Substitutions in a minibinder against a Ferrimonas dienelactone hydrolase domain

The surface covered by the binder consists of an exposed helix, carrying aromatic, aliphatic and charged side chains, and several neighboring loops. It belongs to a dienelactone hydrolase domain-containing protein from Ferrimonas. The 70-residue binder meets it with its second and third helices and its tail.

Target sequence: MSTHWLITDIWGQHATLDPFLRRLEAIAPDWQVLDPYSGQRFAFEDETQAYQYFLHRCSKATYQQKLEAVLEQAQQPLTLLACSAGANALWPLLDGPLASKIRKAVLVYGSTIPEQPITPRCDTALLLCRGDNGVTGHQERLAQHSTLLLSDAPHGFLNPRAPGYHPDAAAEAEAWLQQQLTR

Starting binder: GDEAEREIKAKVADLRTLVEHQEQGPTADELEEILEVLFRLAKKYNVSKALQQALKDVLILWMRKNPNRI

Predicted complex (target, then binder):
Amino acid sequence: MSTHWLITDIWGQHATLDPFLRRLEAIAPDWQVLDPYSGQRFAFEDETQAYQYFLHRCSKATYQQKLEAVLEQAQQPLTLLACSAGANALWPLLDGPLASKIRKAVLVYGSTIPEQPITPRCDTALLLCRGDNGVTGHQERLAQHSTLLLSDAPHGFLNPRAPGYHPDAAAEAEAWLQQQLTR
Amino acid sequence: GDEAEREIKAKVADLRTLVEHQEQGPTADELEEILEVLFRLAKKYNVSKALQQALKDVLILWMRKNPNRI
Repeated sequence: MSTHWLITDIWGQHATLDPFLRRLEAIAPDWQVLDPYSGQRFAFEDETQAYQYFLHRCSKATYQQKLEAVLEQAQQPLTLLACSAGANALWPLLDGPLASKIRKAVLVYGSTIPEQPITPRCDTALLLCRGDNGVTGHQERLAQHSTLLLSDAPHGFLNPRAPGYHPDAAAEAEAWLQQQLTR
Repeated sequence: GDEAEREIKAKVADLRTLVEHQEQGPTADELEEILEVLFRLAKKYNVSKALQQALKDVLILWMRKNPNRI
């Protein structure tokens, strides 16, 4: 089984994920994907519909439980890239016993991260949006325990389906993400 | 059934009021948890389209008041 996992945002395995996964293959050939919908693809009309589906088809608690199962079954330490809702699912696990299953955690604009104080017990990198709630107020603590990059781009800027998508910022951020994921 | 529809409708109306006045009540995270429960219940009991829309309207309001929290 691959040791590299992408933990998706609320959009799941939308078709725009395919080009992103192809770029990640430069790091490792066999990325596995965890998504809220058990691999089912939805053509969401907008973020509201995607979030409605996330709440009733998955939930925050269920997404964390799915990720716990992935970590519990891991036979060797995993490298994780987690975005938005996926980052929210991963963050609380980094301070607990399952952190021993993680070689590297790279988390992107998870909304719960700034105000949920943990001390990561594994190699952790955070890419956060300066304008997201709580980010600037907690950046010193976050940088003390993690590699931290702040972006001026809006929340969701990596995903072409998200209303905050910003292609130039996404390209710059992806270069940084690739550096973190190859260390 | 009809009893579940009435109970869920009352909870959706209460939740809307809490979201409208969220500075004085439960946190945004607590309100989101209630939304999660109500979406599960609405699906389980196959509630009317009108009630489904009322719940979606509360989600839209919550998202508007809590940008960047997904």

All structures and outcomes here are computed, and none is measured in an experiment. Each design is compared with the template, the best sequence so far, which is initially the starting binder.

The first design carries Leu59Arg in the binder's third helix, where leucine rests against target Tyr51, Gln52 and Leu55. After this substitution, the binder is predicted to hold on more loosely than the template. No reliable pose emerges, but burying a charge in this largely nonpolar patch is a likely cost. Leucine stays.

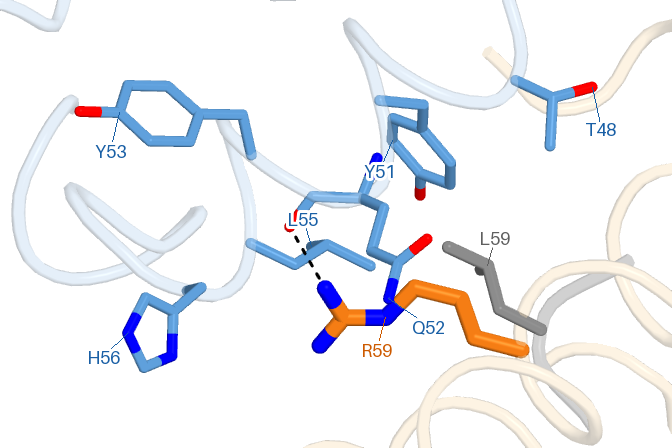
Leu59Arg is shown with the old side chain gray, the new one orange, and target residues including Tyr51, Gln52 and Leu55 blue. Here and below, any dashes link polar atoms that lie close in one sampled model; the text follows the consensus of the predictions, so the two can differ.

Lys43Gln, in the second helix, replaces a lysine that touches target His56 and sits near the like charge of target Arg57. The prediction marks this as probably neutral. Glutamine hydrogen-bonds to that histidine, but neither this bond nor relief from repulsion seems enough to matter, and the template stands.

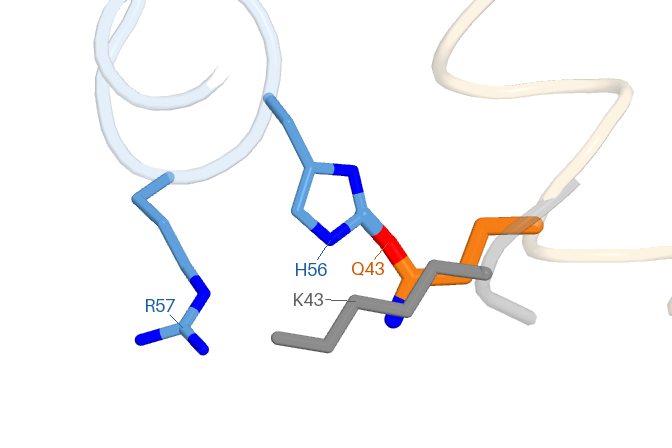
Lys43Gln is shown beside target His56 and Arg57.

Leu35Tyr+Lys56Tyr+Asn68Leu alters both contacting helices and the tail. Binder Leu35 grazes target Leu55, binder Lys56 grazes target Thr48 and Gln52, and binder Asn68 lies against target His155. With these together, predicted binding gets worse, and none is kept. The binder cannot be placed with confidence, so the cause remains open.

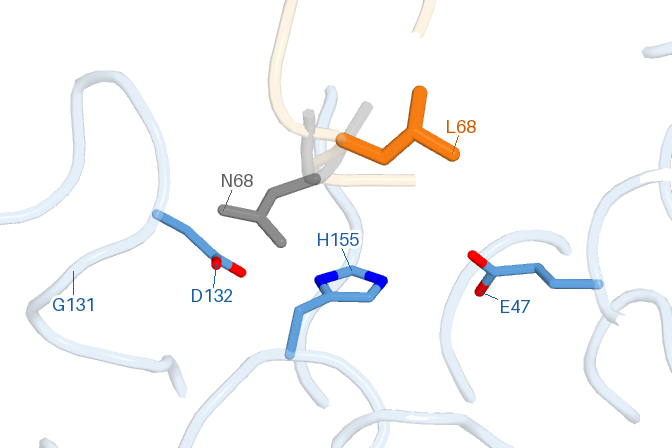
Asn68Leu is laid onto the template's pose, near target Asp132 and His155.

Met63Arg changes a third-helix residue lying against target Glu47, Thr48 and Tyr51. Computationally, this design binds comparably to the template. Arginine keeps those neighbors, adding a salt bridge to the glutamate and a hydrogen bond to the threonine, which binder Ile60 no longer touches. The cost of stripping water from arginine may cancel the gains, and methionine stays.

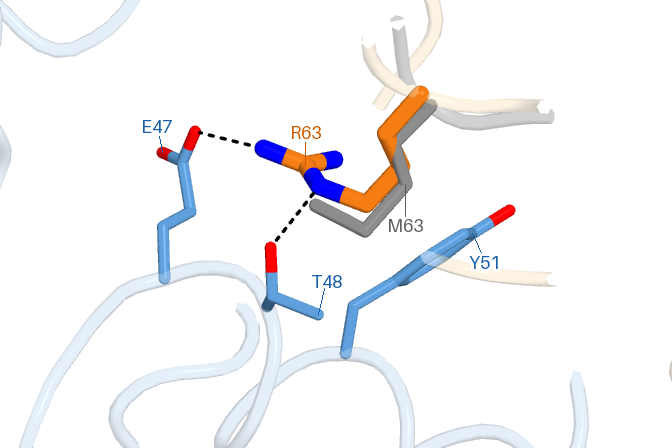
Met63Arg is shown with target Glu47, Thr48 and Tyr51.

In Asp29Tyr+Glu36Ser+Lys56Asn, the original aspartate has no steady partner, the glutamate touches target Leu55, and the lysine skims target Thr48 and Gln52. The computed result is parity with the template, which is retained. Binder Tyr29 reaches target Thr112, while the serine and asparagine make only glancing contacts, so small effects may offset each other.

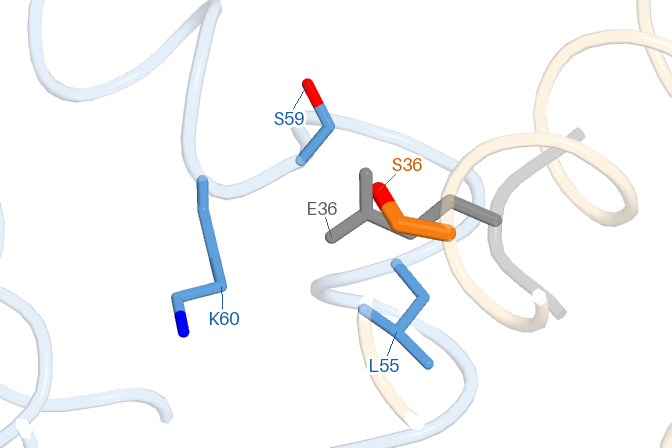
Glu36Ser is shown near target Leu55, Ser59 and Lys60.

Trp62Phe shrinks a third-helix ring that leans on target Tyr51. After this substitution, the binder is predicted to hold on far more tightly, and the design becomes the template. Phenylalanine keeps the tyrosine contact. Elsewhere, binder Asp29 pairs with target Lys60, binder Glu32 meets target Leu55, and binder Arg40 bonds to the backbone of target Cys58, although binder Ile70 loses a hydrogen bond to target Ser111. The smaller ring may let the second helix settle closer.

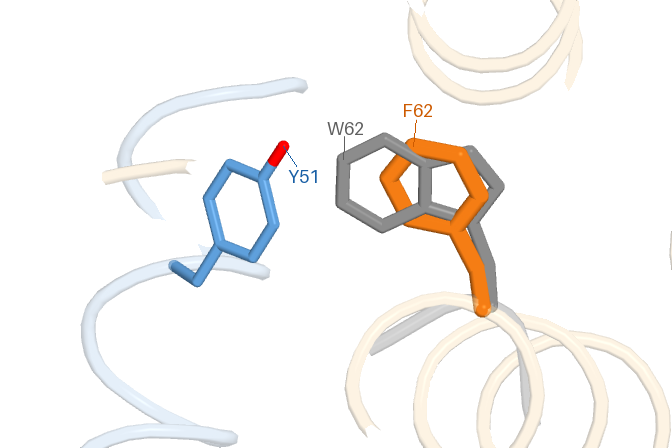
Trp62Phe is shown next to target Tyr51.

Ile70Trp enlarges the binder's terminal residue, which touches target Ile10, Glu47 and Tyr51 and bonds through its backbone to target Ser84. By prediction, this is probably a better binder, and it is carried forward. Tryptophan preserves those contacts and adds a hydrogen bond to the glutamate, while the backbone of binder Arg69 bonds to target Asn88. A ring bearing a hydrogen-bond donor seems to suit this partly polar site.

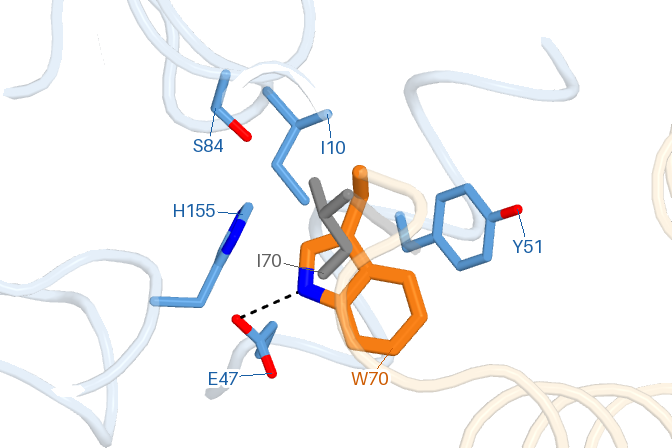
Ile70Trp is shown among target Ile10, Glu47, Tyr51 and Ser84.

Glu36Leu removes a second-helix charge lying against target Leu55 and Ser59. Here, predicted binding gets far worse, and the substitution is dropped. Leucine touches the same two residues, so the contacts do not explain the loss. One possibility is that it covers polar target groups without offering them a hydrogen bond.

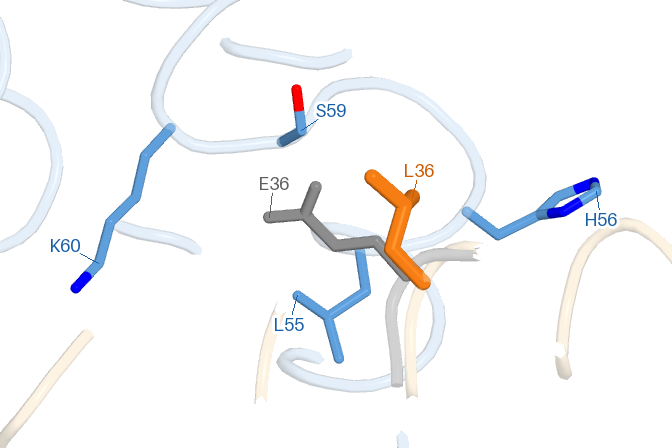
Glu36Leu is shown with target Leu55 and Ser59.

Arg40Glu reverses a second-helix charge that, in this comparison, only brushes target Leu55, His56, Cys58 and Ser59. Computationally, the design binds far less favorably than the template, so arginine stays. Glutamate retains just a faint contact with target His56. Such light contacts explain little, though a carboxylate may be repelled by nearby backbone carbonyls.

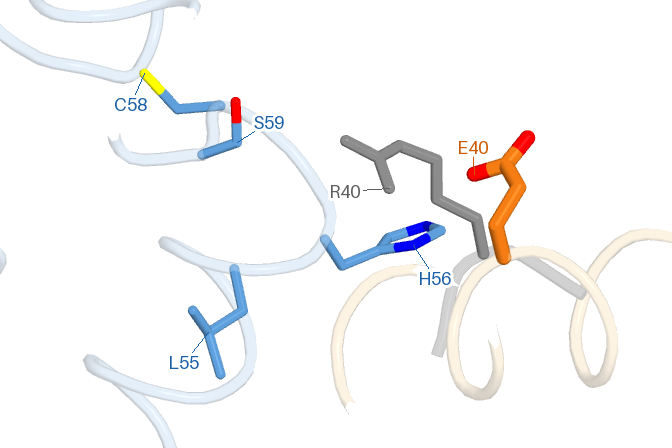
Arg40Glu is shown near target Leu55, His56, Cys58 and Ser59.

Glu36His returns to the glutamate beside target Leu55 and Ser59. The result is a predicted gain, giving a new template. Histidine still touches the serine and hydrogen-bonds to the leucine's backbone, while binder Leu35 and Phe39 gain contacts with target Leu55 and His56, respectively. Unlike glutamate or leucine, histidine can donate a hydrogen bond to a carbonyl, which may outweigh contacts lost elsewhere with target Glu47 and Ser111.

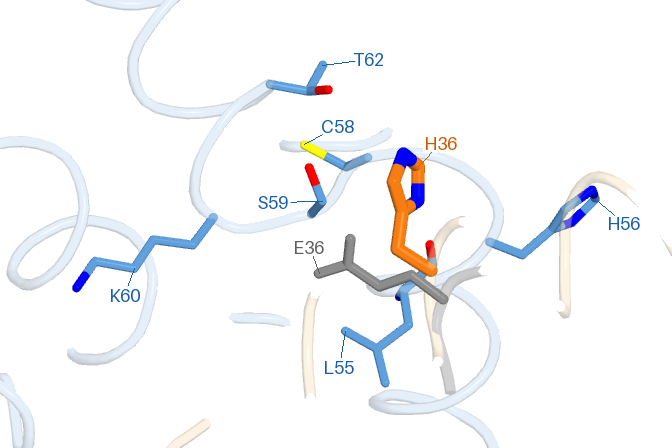
Glu36His is shown with target Leu55, His56 and Ser59.

Pro26Ala changes a binder loop residue with no lasting target contact. Afterward, the binder is expected to hold on about as tightly as the template. Alanine finds no partner either, which probably explains the indifference, and proline is retained.

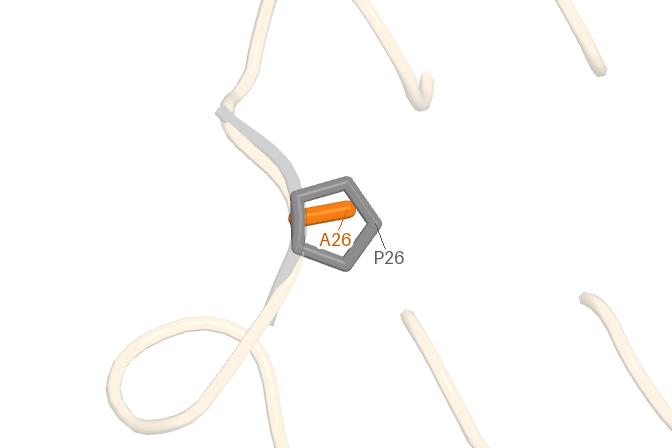
Pro26Ala is shown with no target residue close enough to draw.

Asp29Lys+Phe39Tyr+Arg69Ser alters three interface residues. Binder Asp29 pairs with target Lys60, binder Phe39 covers target Gln52, Leu55 and His56, and binder Arg69 pairs with target Glu115 and bonds through its backbone to target Asn88. The prediction points to a far worse binder, and the template stands. There is no trustworthy pose to inspect. Broken salt bridges or a crowded hydroxyl could contribute, but their effects cannot be separated.

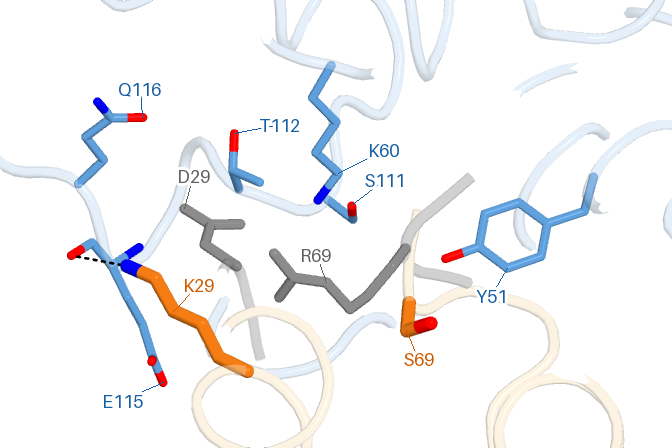
Arg69Ser and Asp29Lys are shown with target residues including Lys60 and Glu115.

Leu35Phe+Arg40Asn+Lys43Glu runs along the second helix, where the leucine touches target Leu55, the arginine grazes target His56, and the lysine rests on that same histidine. With this combination, predicted binding gets better, and all three enter the template. Binder Phe35 keeps the leucine contact, binder Asn40 bonds to the histidine's backbone, and binder Glu43 bonds to the histidine and forms a salt bridge with target Arg57. Binder Glu33 and His36 also gain hydrogen bonds. This polar network plausibly helps, though no single substitution can take the credit.

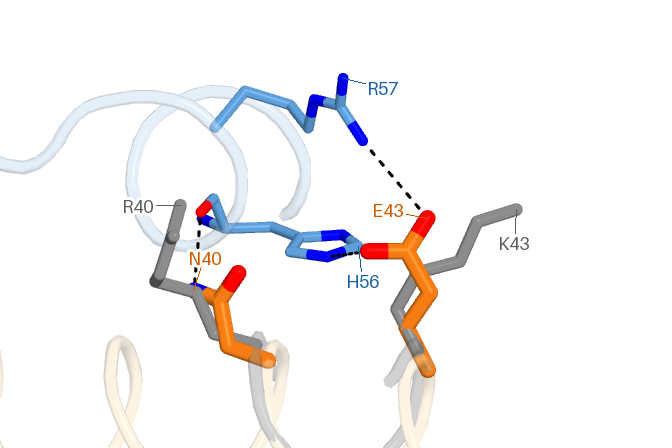
Lys43Glu and Arg40Asn are shown beside target His56 and Arg57.

Trp70Tyr exchanges the terminal ring that sits among target Ile10, Glu47 and Tyr51. Computationally, binding is comparable, and tryptophan stays. Tyrosine reproduces the packing and the hydrogen bonds to target Glu47 and Ser84, so it appears to do the same job.

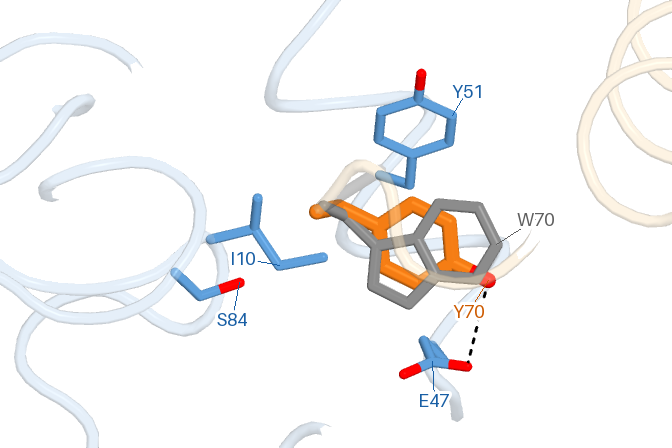
Trp70Tyr is shown among target Ile10, Glu47, Tyr51 and Ser84.

Glu3Arg+Asn40Gln+Trp70His replaces a first-helix residue without a steady partner, the asparagine bonded to target His56, and the tryptophan bonded to target Glu47. The modelled result is parity, leaving the template unchanged. Binder Arg3 remains unengaged and binder Gln40 loses the backbone bond, while binder His70 keeps the ring's contacts and adds hydrogen bonds to target Ser84, Ala85 and Asn88. Gains and losses may balance.

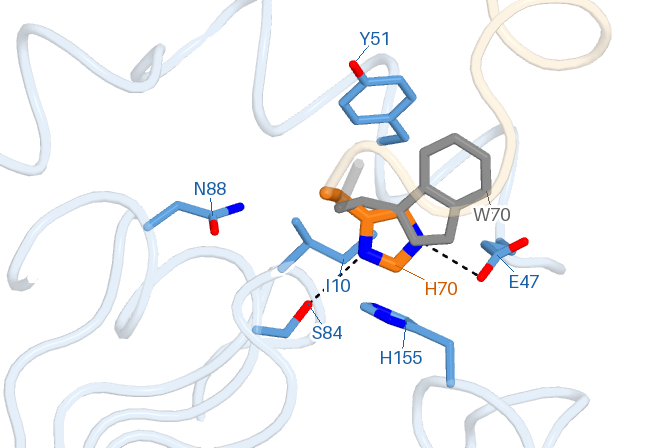
Trp70His is shown with target Glu47, Tyr51, Ser84 and Asn88.

In His36Asn+Glu43Tyr+Met63Asn, the original histidine bonds to the backbone of target Leu55 and His56, the glutamate engages target His56 and Arg57, and the methionine touches target Thr48 and Tyr51. After these substitutions, the binder is predicted to hold on more loosely, and none is kept. Binder Asn36 loses the bond to target His56, binder Tyr43 cannot form the salt bridge, and binder Asn63 no longer reaches target Thr48. Any of these losses could matter.

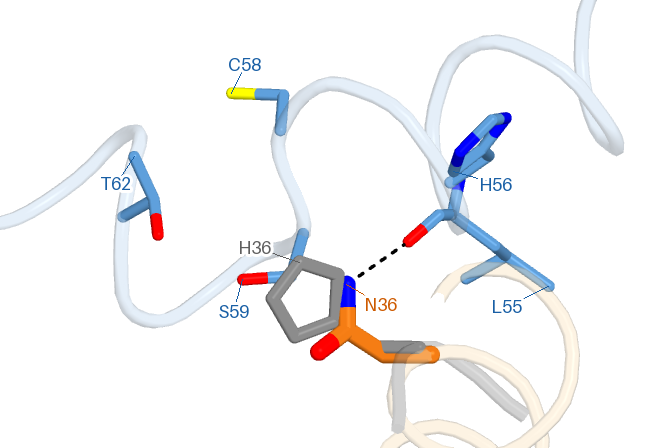
His36Asn is shown near target Leu55, His56 and Ser59.

Phe39His+Asn40Ser+Phe62His changes the ring over target Gln52, Leu55 and His56, the asparagine bonded to target His56, and the ring against target Tyr51. By prediction, this is probably a worse binder, and it is set aside. Binder His39 bonds to target Gln52 but leaves target Leu55, while binder Ser40 and His62 scarcely reach their partners. Reduced nonpolar packing and the missing backbone bond are plausible causes.

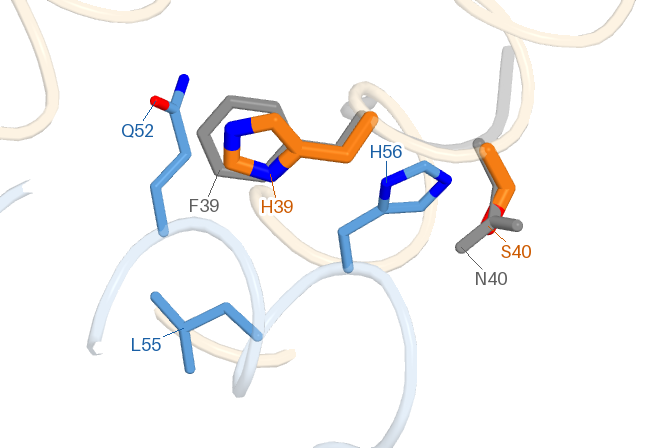
Phe39His and Asn40Ser are shown with target Gln52, Leu55 and His56.

The best design overall carries Leu35Phe+Glu36His+Arg40Asn+Lys43Glu+Trp62Phe+Ile70Trp. It is predicted to bind far better than the starting binder, and its interface is modelled with confidence.

Final binder: GDEAEREIKAKVADLRTLVEHQEQGPTADELEEIFHVLFNLAEKYNVSKALQQALKDVLILFMRKNPNRW

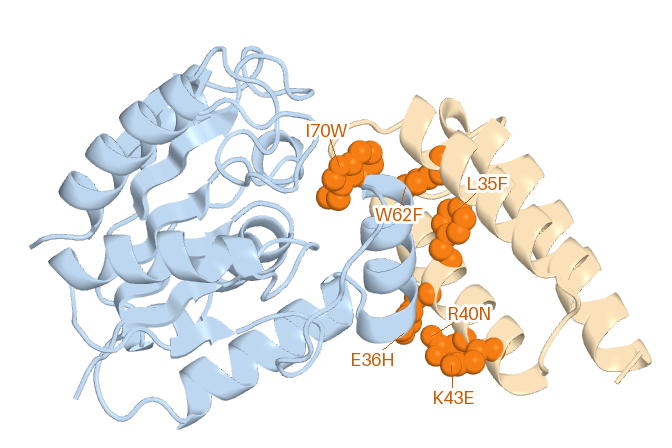
The final complex is shown with the target pale blue, the binder pale orange, and side chains that differ from the start as orange spheres.

The predictions favor a nonpolar center over target Tyr51 and Leu55, supplied by binder positions 35, 39, 59, 62 and 63. Phenylalanine is much preferred to tryptophan at 62, and arginine is tolerated at 63. At binder position 70, they favor an aromatic ring that can hydrogen-bond to target Glu47, with tryptophan and tyrosine serving about equally.

Around that center, they favor hydrogen-bond donors facing the target backbone, especially histidine at binder position 36. Binder Asn40 and Glu43, the latter opposite target Arg57, are supported as a set with Phe35. The substitutions to avoid in the binder are arginine at 59, leucine at 36 and glutamate at 40. Combined changes also suggest caution about making the central rings polar or giving up the salt bridges to target Lys60 and Glu115.